Client: The target is an ElaA family protein, or possibly one domain of it: MNWKTLDFEQLTARELYLILRARSAVFVVEQSHVHLDPDGRDETGTHVFAAEDMSRSMPVLAYARIHEGDAEDPEVVVDKILTSPLRRGDGTAHALIERVLAVTAERWPGRRVRLTAPVSLRGFYEAFGFRKTEGPFLEHGMPYIGLTRKSRQPRETSGANNAQFAPGESATTYELL

The starting design is a 75-residue minibinder: GDEIARIMENLLAAENLAEEDIAGIAKLLYQAMIASGNVSARQQSLFRRLYEKFEDIFEKYLSKDDFEAVRRAAQ

A model of the two together, with the target as the first chain:
Amino acid sequence: MNWKTLDFEQLTARELYLILRARSAVFVVEQSHVHLDPDGRDETGTHVFAAEDMSRSMPVLAYARIHEGDAEDPEVVVDKILTSPLRRGDGTAHALIERVLAVTAERWPGRRVRLTAPVSLRGFYEAFGFRKTEGPFLEHGMPYIGLTRKSRQPRETSGANNAQFAPGESATTYELL
Amino acid sequence: GDEIARIMENLLAAENLAEEDIAGIAKLLYQAMIASGNVSARQQSLFRRLYEKFEDIFEKYLSKDDFEAVRRAAQ
């Protein structure tokens, strides 16, 4: 399984197509949720994904999108987390989150990492050091929570900056990990 | 469909949820039912079942006012 971490401008057209195809297959078709999945935030995102053969129309097997914070919202945000239906229950989702966290630690040392997820995935993310910081709230007819992970660096402050989660940053359901 | 009823059914069938999350979801469902202004017989029956199954958890994790409100709604 070949992992890549690319900013938007580094993606080939084929890579972008395969990423968007995987997100459509999982978030729109499998989850039966009619929405516009490309939400205008891909162009500023960092894309972490795995595929076995990018020279064919093989689907992306695992994917997540990372957003760098800014001065007003300094947290790193991870969303669009998915695994292929063919790669569930086999450690692929764990490898995805490990790689995402390694990327965030390398590129934005000291930053807190935030995501939202179905309540059923709380235990999965807690194993990586995330803790519930918000919710529950309803998202697409499902109960979700916000989860935050402190940096492992000693000078990271766990923020009094409890900036409210933006509603459009929902993560995937556990049944898809 | 009836998203509130579906969430209640899933909660009744759930395993391995933290107790505080069970209570939090119940409060969320109660608030959604009030906000709708139209509680179906199915929703009422399911909410009563939730209360019967999780009463001790609700008492432990909900505020006194929220627990009383949830208890009355399960009547």
């Amino acid at each position: 399984m070949n992992w890549k971490t690319l900013d938007f401008e580094q993606l080939t057209a084929r890579e972008l197509y395969l990423i968007l195809r995987a997100r459509s297959a999982v978030f729109v078709v499998e989850q039966s949720h009619v929405h516009l999945d490309p939400d205008g935030r891909d162009e500023t995102g960092t894309h972490v994904f795995a595929a076995e053969d990018m020279s064919r129309s093989m689907p992306v097997l695992a994917y997540a999108r990372i957003h760098e914070g800014d001065a007003e919202d300094p947290e790193v945000v991870v969303d669009k987390i998915l695994t292929s239906p063919l790669r569930r229950g086999d450690g692929t989702a764990h490898a995805l989150i490990e790689r995402v966290l390694a990327v965030t630690a390398e590129r934005w040392p000291g930053r807190r990492v935030r995501l939202t997820a179905p309540v059923s995935l709380r235990g999965f993310y807690e194993a990586f050091g995330f803790r519930k910081t918000e919710g529950p709230f309803l998202e697409h007819g499902m109960p979700y929570i916000g989860l935050t992970r402190k940096s492992r660096q000693p000078r990271e402050t766990s923020g009094a900056n409890n900036a409210q989660f933006a509603p459009g940053e929902s993560a995937t359901t556990y049944e898809l990990l | 469909g009836d998203e509130i009823a579906r969430i209640m059914e899933n909660l009744l069938a759930a395993e391995n949820l933290a107790e505080e999350d069970i209570a939090g979801i119940a409060k969320l469902l109660y608030q959604a039912m009030i906000a709708s202004g139209n509680v179906s017989a199915r929703q009422q029956s399911l909410f009563r079942r939730l209360y019967e199954k999780f009463e001790d958890i609700f008492e432990k994790y909900l505020s006194k006012d929220d627990f009383e409100a949830v208890r009355r709604a399960a009547q």

Where do they meet?

Consultant: The target offers a largely nonpolar patch, including V119, P136, L138 and P143, alongside positively charged R122 and K132. The binder lays I7 from helix 1, L17 from a loop, and I25 and L28 from helix 2 against the patch, while its E20 and D21 face the charges. All structures and binding effects here come from computation rather than measurement. Each variant mutates the binder and is compared with the reference, the best design so far.

Client: Does D21E reduce binding to the target?

Consultant: Yes, it is predicted to reduce it sharply. D21 rests against the target's V119 and R122 and forms salt bridges with R122 and K132. Glutamate keeps the charge but is a carbon longer, and the variant has no reliable docked position. The acid's reach seems to matter.

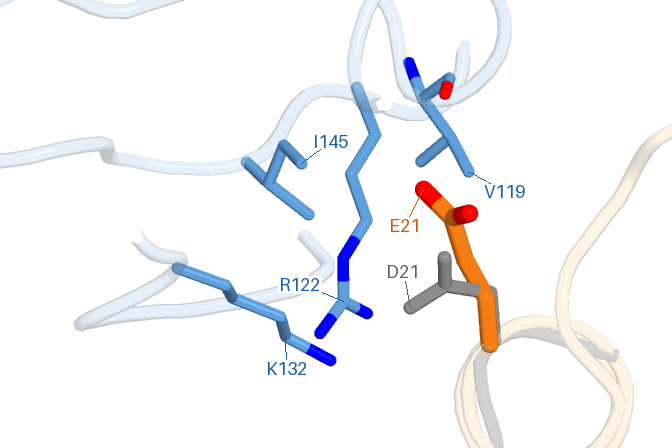
D21E overlaid on the reference pose by target V119, R122, K132 and I145, with the old side chain gray, the new one orange and target residues blue. Only one of the repeated predictions is pictured each time, with dashes for its possible hydrogen bonds; a bond that most other predictions lack is treated as absent in the text.

Client: Rate I25Y as a modification to binding.

Consultant: Very harmful, by the prediction. I25 sits among the target's V119, P136 and P143. With tyrosine, no convincing complex emerges, perhaps because the ring is too bulky for that space.

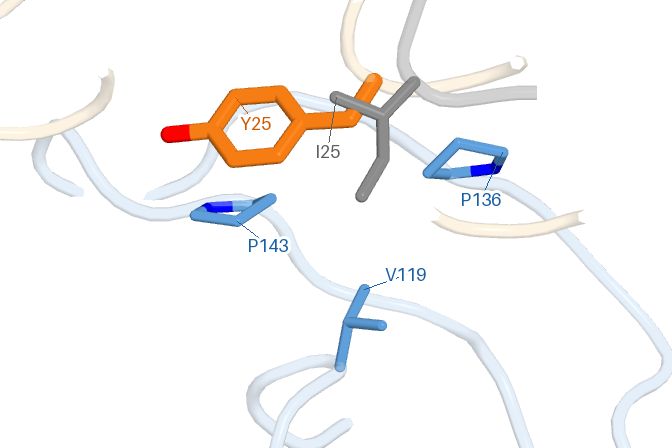
I25Y with target V119, P136 and P143.

Client: Is I25L likely to be harmful to binding?

Consultant: Yes, the predicted loss is large. Leucine still meets the target's P136 and P143 but no longer V119. It matches isoleucine in size and is similarly nonpolar, so shape may be the issue: it branches farther from the backbone.

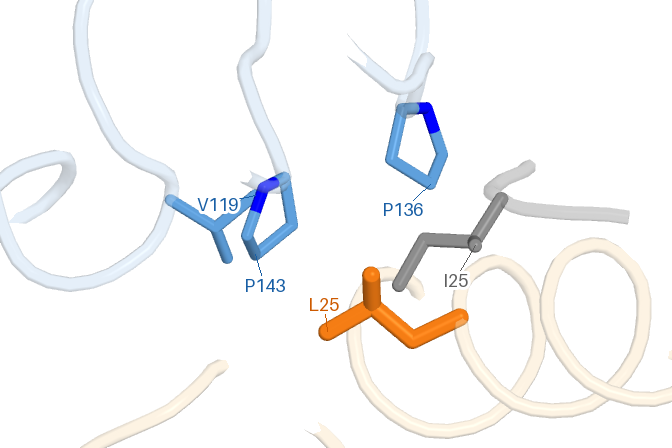
I25L beside target V119, P136 and P143.

Client: What is the net effect on binding when the reference takes N10Y?

Consultant: A predicted net gain. N10, in helix 1, has no lasting contact with the target, whereas tyrosine reaches its M142 and P143. Methionine and proline are good partners for an aromatic ring, which plausibly explains the gain. The binder's E20 also settles against target R122, while I7 leaves P143. This variant becomes the reference.

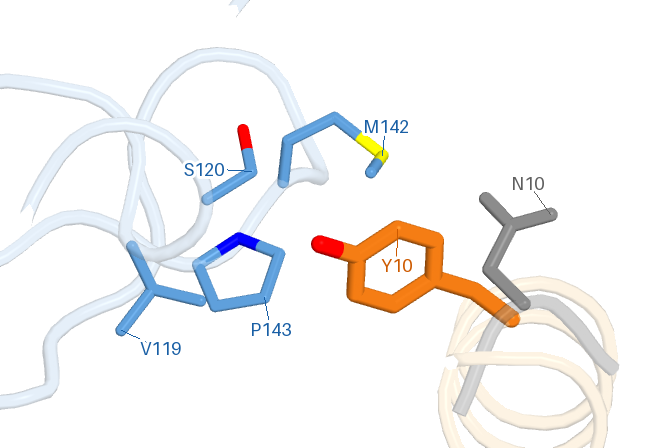
N10Y with target V119, S120, M142 and P143.

Client: Briefly: D21V and binding?

Consultant: It impairs it severely in the prediction. Valine is compact but cannot replace aspartate's salt bridges to the target's R122 and K132, and the binder's placement becomes uncertain.

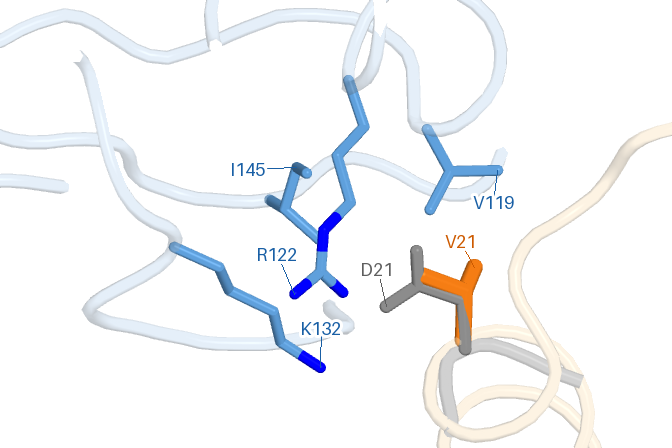
D21V overlaid on the reference pose, with target V119, R122, K132 and I145.

Client: Does A18S reduce binding?

Consultant: Yes, the computed drop is large. A18, in the loop before helix 2, lies against the target's R122. Serine only grazes it, and the binder's E20 loses its close fit with that arginine too. A hydroxyl may disturb this snug spot, though such modest changes hardly explain the size of the drop.

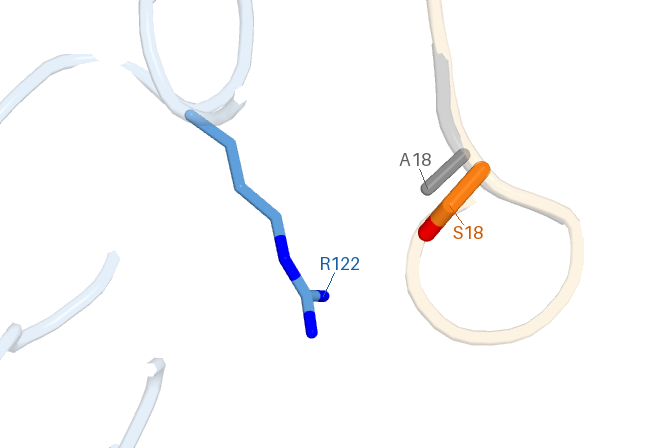
A18S next to target R122.

Client: How would you rate D21Y?

Consultant: Very harmful, going by the model. A large neutral ring replaces the small acid that pairs with the target's R122 and K132, and no dependable binding arrangement remains. Lost charge and crowding could both contribute.

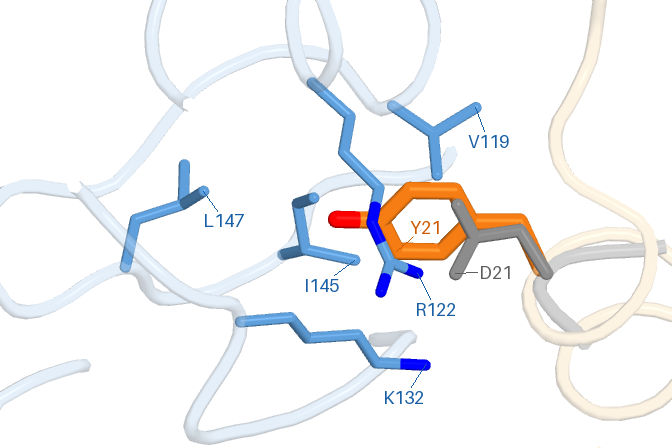
D21Y overlaid on the reference pose, with target V119, R122, K132, I145 and L147.

Client: Is I25W likely to hurt binding?

Consultant: Yes, it is expected to hurt it badly. Tryptophan is far larger than the isoleucine nestled among the target's V119, P136 and P143. As with tyrosine, the binder finds no clear seat, which suggests limited room.

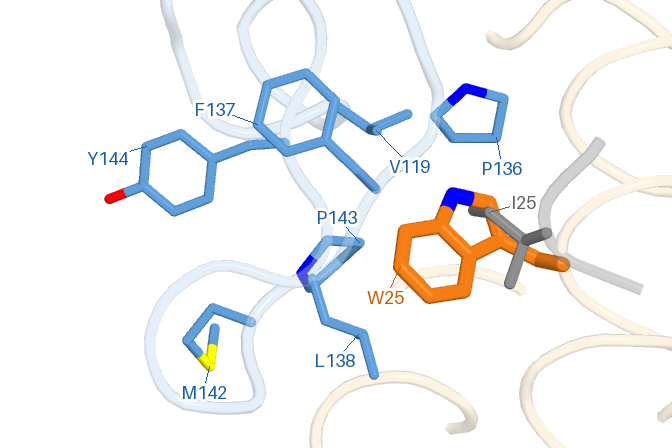
I25W amid target V119, P136, F137, L138, M142, P143 and Y144.

Client: What is the net effect of E20L?

Consultant: A large net loss in predicted binding. E20 lies along the target's R122 and forms a salt bridge with it. Leucine could supply nonpolar contact but no charge, and the docking becomes unreliable, so the charge pairing probably matters.

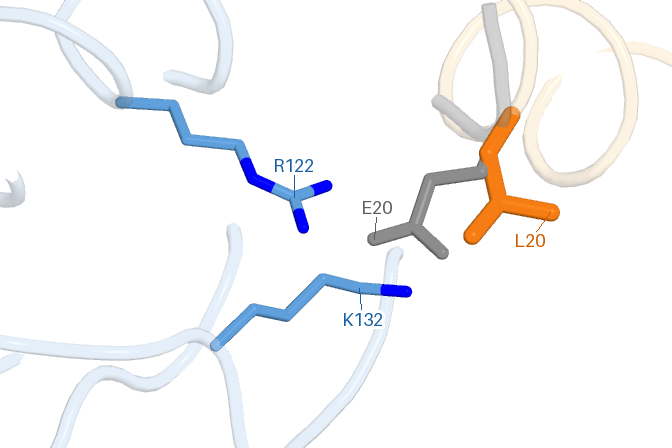
E20L with target R122 and K132.

Client: In short, D21N and binding?

Consultant: It greatly impairs predicted binding. Asparagine is nearly aspartate's shape but neutral, so it cannot form salt bridges with the target's R122 and K132, and the modelled complex is not credible. Taken with D21E, this suggests the position needs both the charge and the short reach.

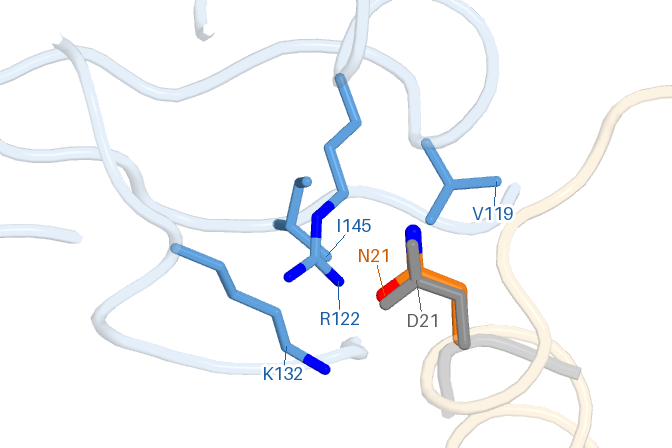
D21N overlaid on the reference pose, with target V119, R122, K132 and I145.

Client: Does L28A reduce binding?

Consultant: No, it is predicted to increase it. In the reference, L28 touches the target's F137 and L138, while alanine keeps only L138. Other binder residues gain contacts, though: E3 with the target's H140, I7 with M142, and L29 with L138. Removing bulk may let both helices settle more closely. The reference now carries N10Y/L28A.

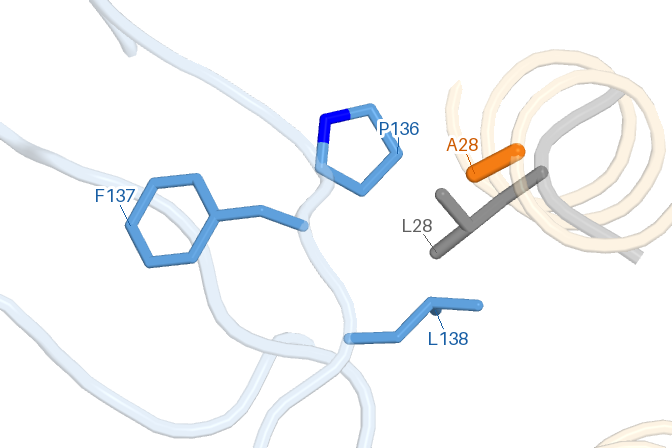
L28A beside target P136, F137 and L138.

Client: What is your rating of E20H?

Consultant: Harmful, according to the prediction. Histidine, mostly uncharged, gives up the salt bridge and only brushes the target's R122. The binder's D21 also loses its salt bridge to target K132, while E3 slips off G141 and Y10 off V119. An acid at 20 thus seems to steady the wider interface.

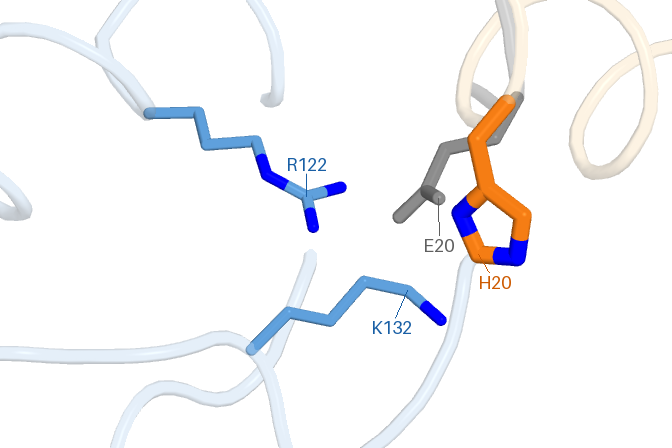
E20H with target R122 and K132.

Client: Is I25T likely to be harmful?

Consultant: No, it is predicted to be beneficial. Of isoleucine's target partners, V119, P136 and P143, threonine keeps only P143. The binder's A18 firms up against target R122, while Y10 leaves V119. The contacts alone don't explain the gain, and they show that position 25 can do without V119, so that loss is not enough to account for I25L. Threonine branches next to the backbone like isoleucine but is smaller, which may suit a tight space. The reference becomes N10Y/I25T/L28A.

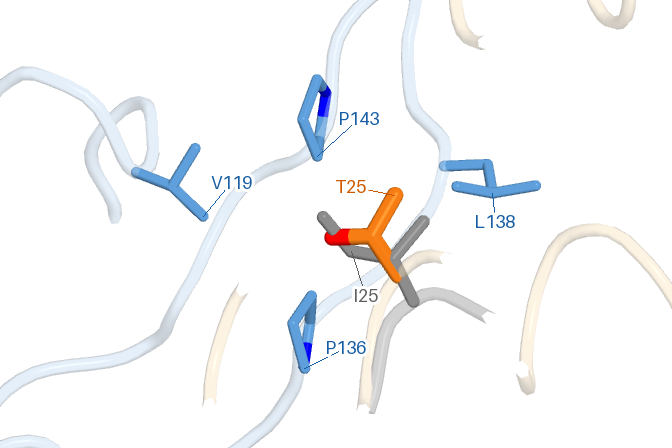
I25T with target V119, P136, L138 and P143.

Client: Briefly, what does D21F do to binding?

Consultant: It impairs it heavily, as computed. Phenylalanine offers the target's R122 and K132 a bulky ring in place of an opposite charge, and the binder has no well-defined position. That fits the apparent need for a short acid here.

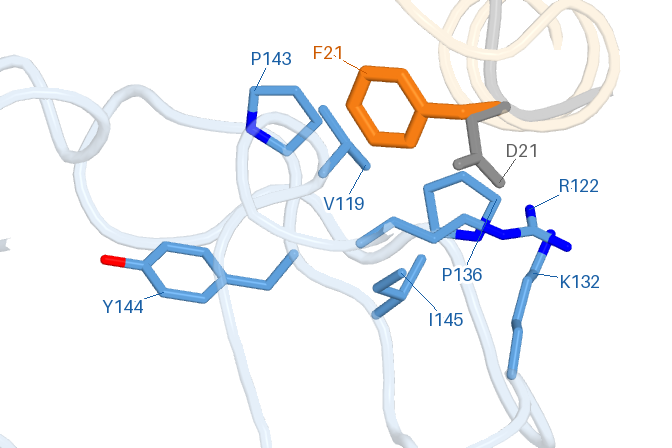
D21F overlaid on the reference pose, with target V119, R122, K132, P136, P143, Y144 and I145.

Client: Does E3W reduce binding?

Consultant: No, predicted binding holds about level. E3, near the start of helix 1, only skims the target's H140 and G141, while tryptophan leans on L138. The new nonpolar contact brings no clear benefit, perhaps because this position is peripheral. The reference keeps E3.

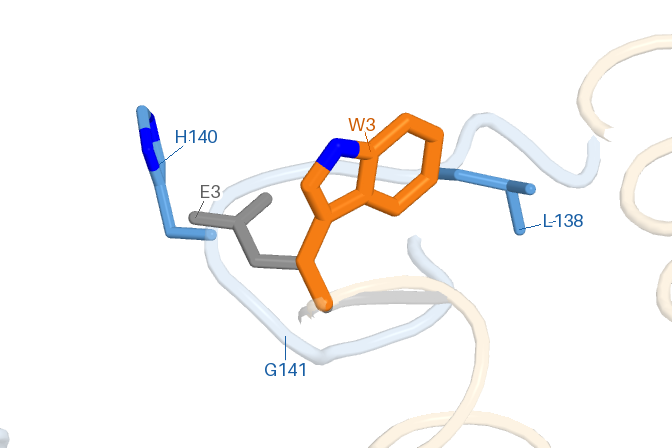
E3W with target L138, H140 and G141.

Client: Which design comes out best overall?

Consultant: N10Y/I25T/L28A, which is predicted to bind far better than the starting design, with a confidently modelled interface. Its sequence is: GDEIARIMEYLLAAENLAEEDIAGTAKALYQAMIASGNVSARQQSLFRRLYEKFEDIFEKYLSKDDFEAVRRAAQ

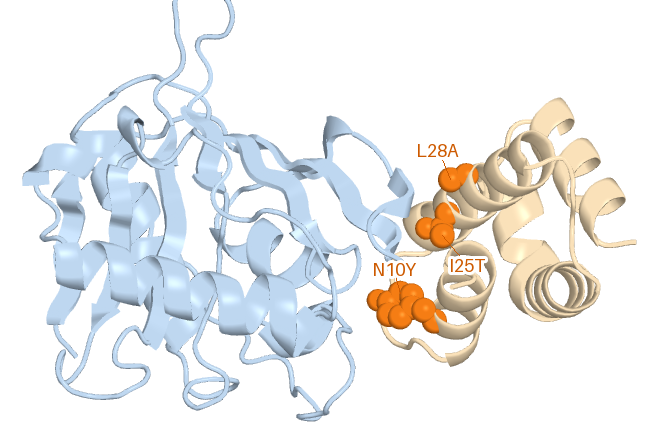
The whole final complex, with the target pale blue, the binder pale orange and side chains that differ from the start as orange spheres.

Client: What does this target want from a binder?

Consultant: The predictions favor acids facing the target's R122 and K132: aspartate at binder position 21 and glutamate at 20, each paired with both residues in the final design. Just before them, binder L17 covers the target's V119 and S120, and a small nonpolar A18 fits against R122.

Over the nonpolar patch, they favor an aromatic tyrosine at 10 against the target's M142 and P143, but small side chains along helix 2: threonine at 25 against P143 and alanine at 28 against L138. The binder's I7 and L29 add nonpolar contact around that leucine, though neither is varied here. Position 3 accepts either glutamate or tryptophan.

The predictions argue against lengthening or neutralizing D21, removing the charge at 20, putting serine at 18, and placing leucine or a large ring at 25. Extra bulk appears useful where it reaches unused target surface, as at 10, while helix 2 seems to fit better with less.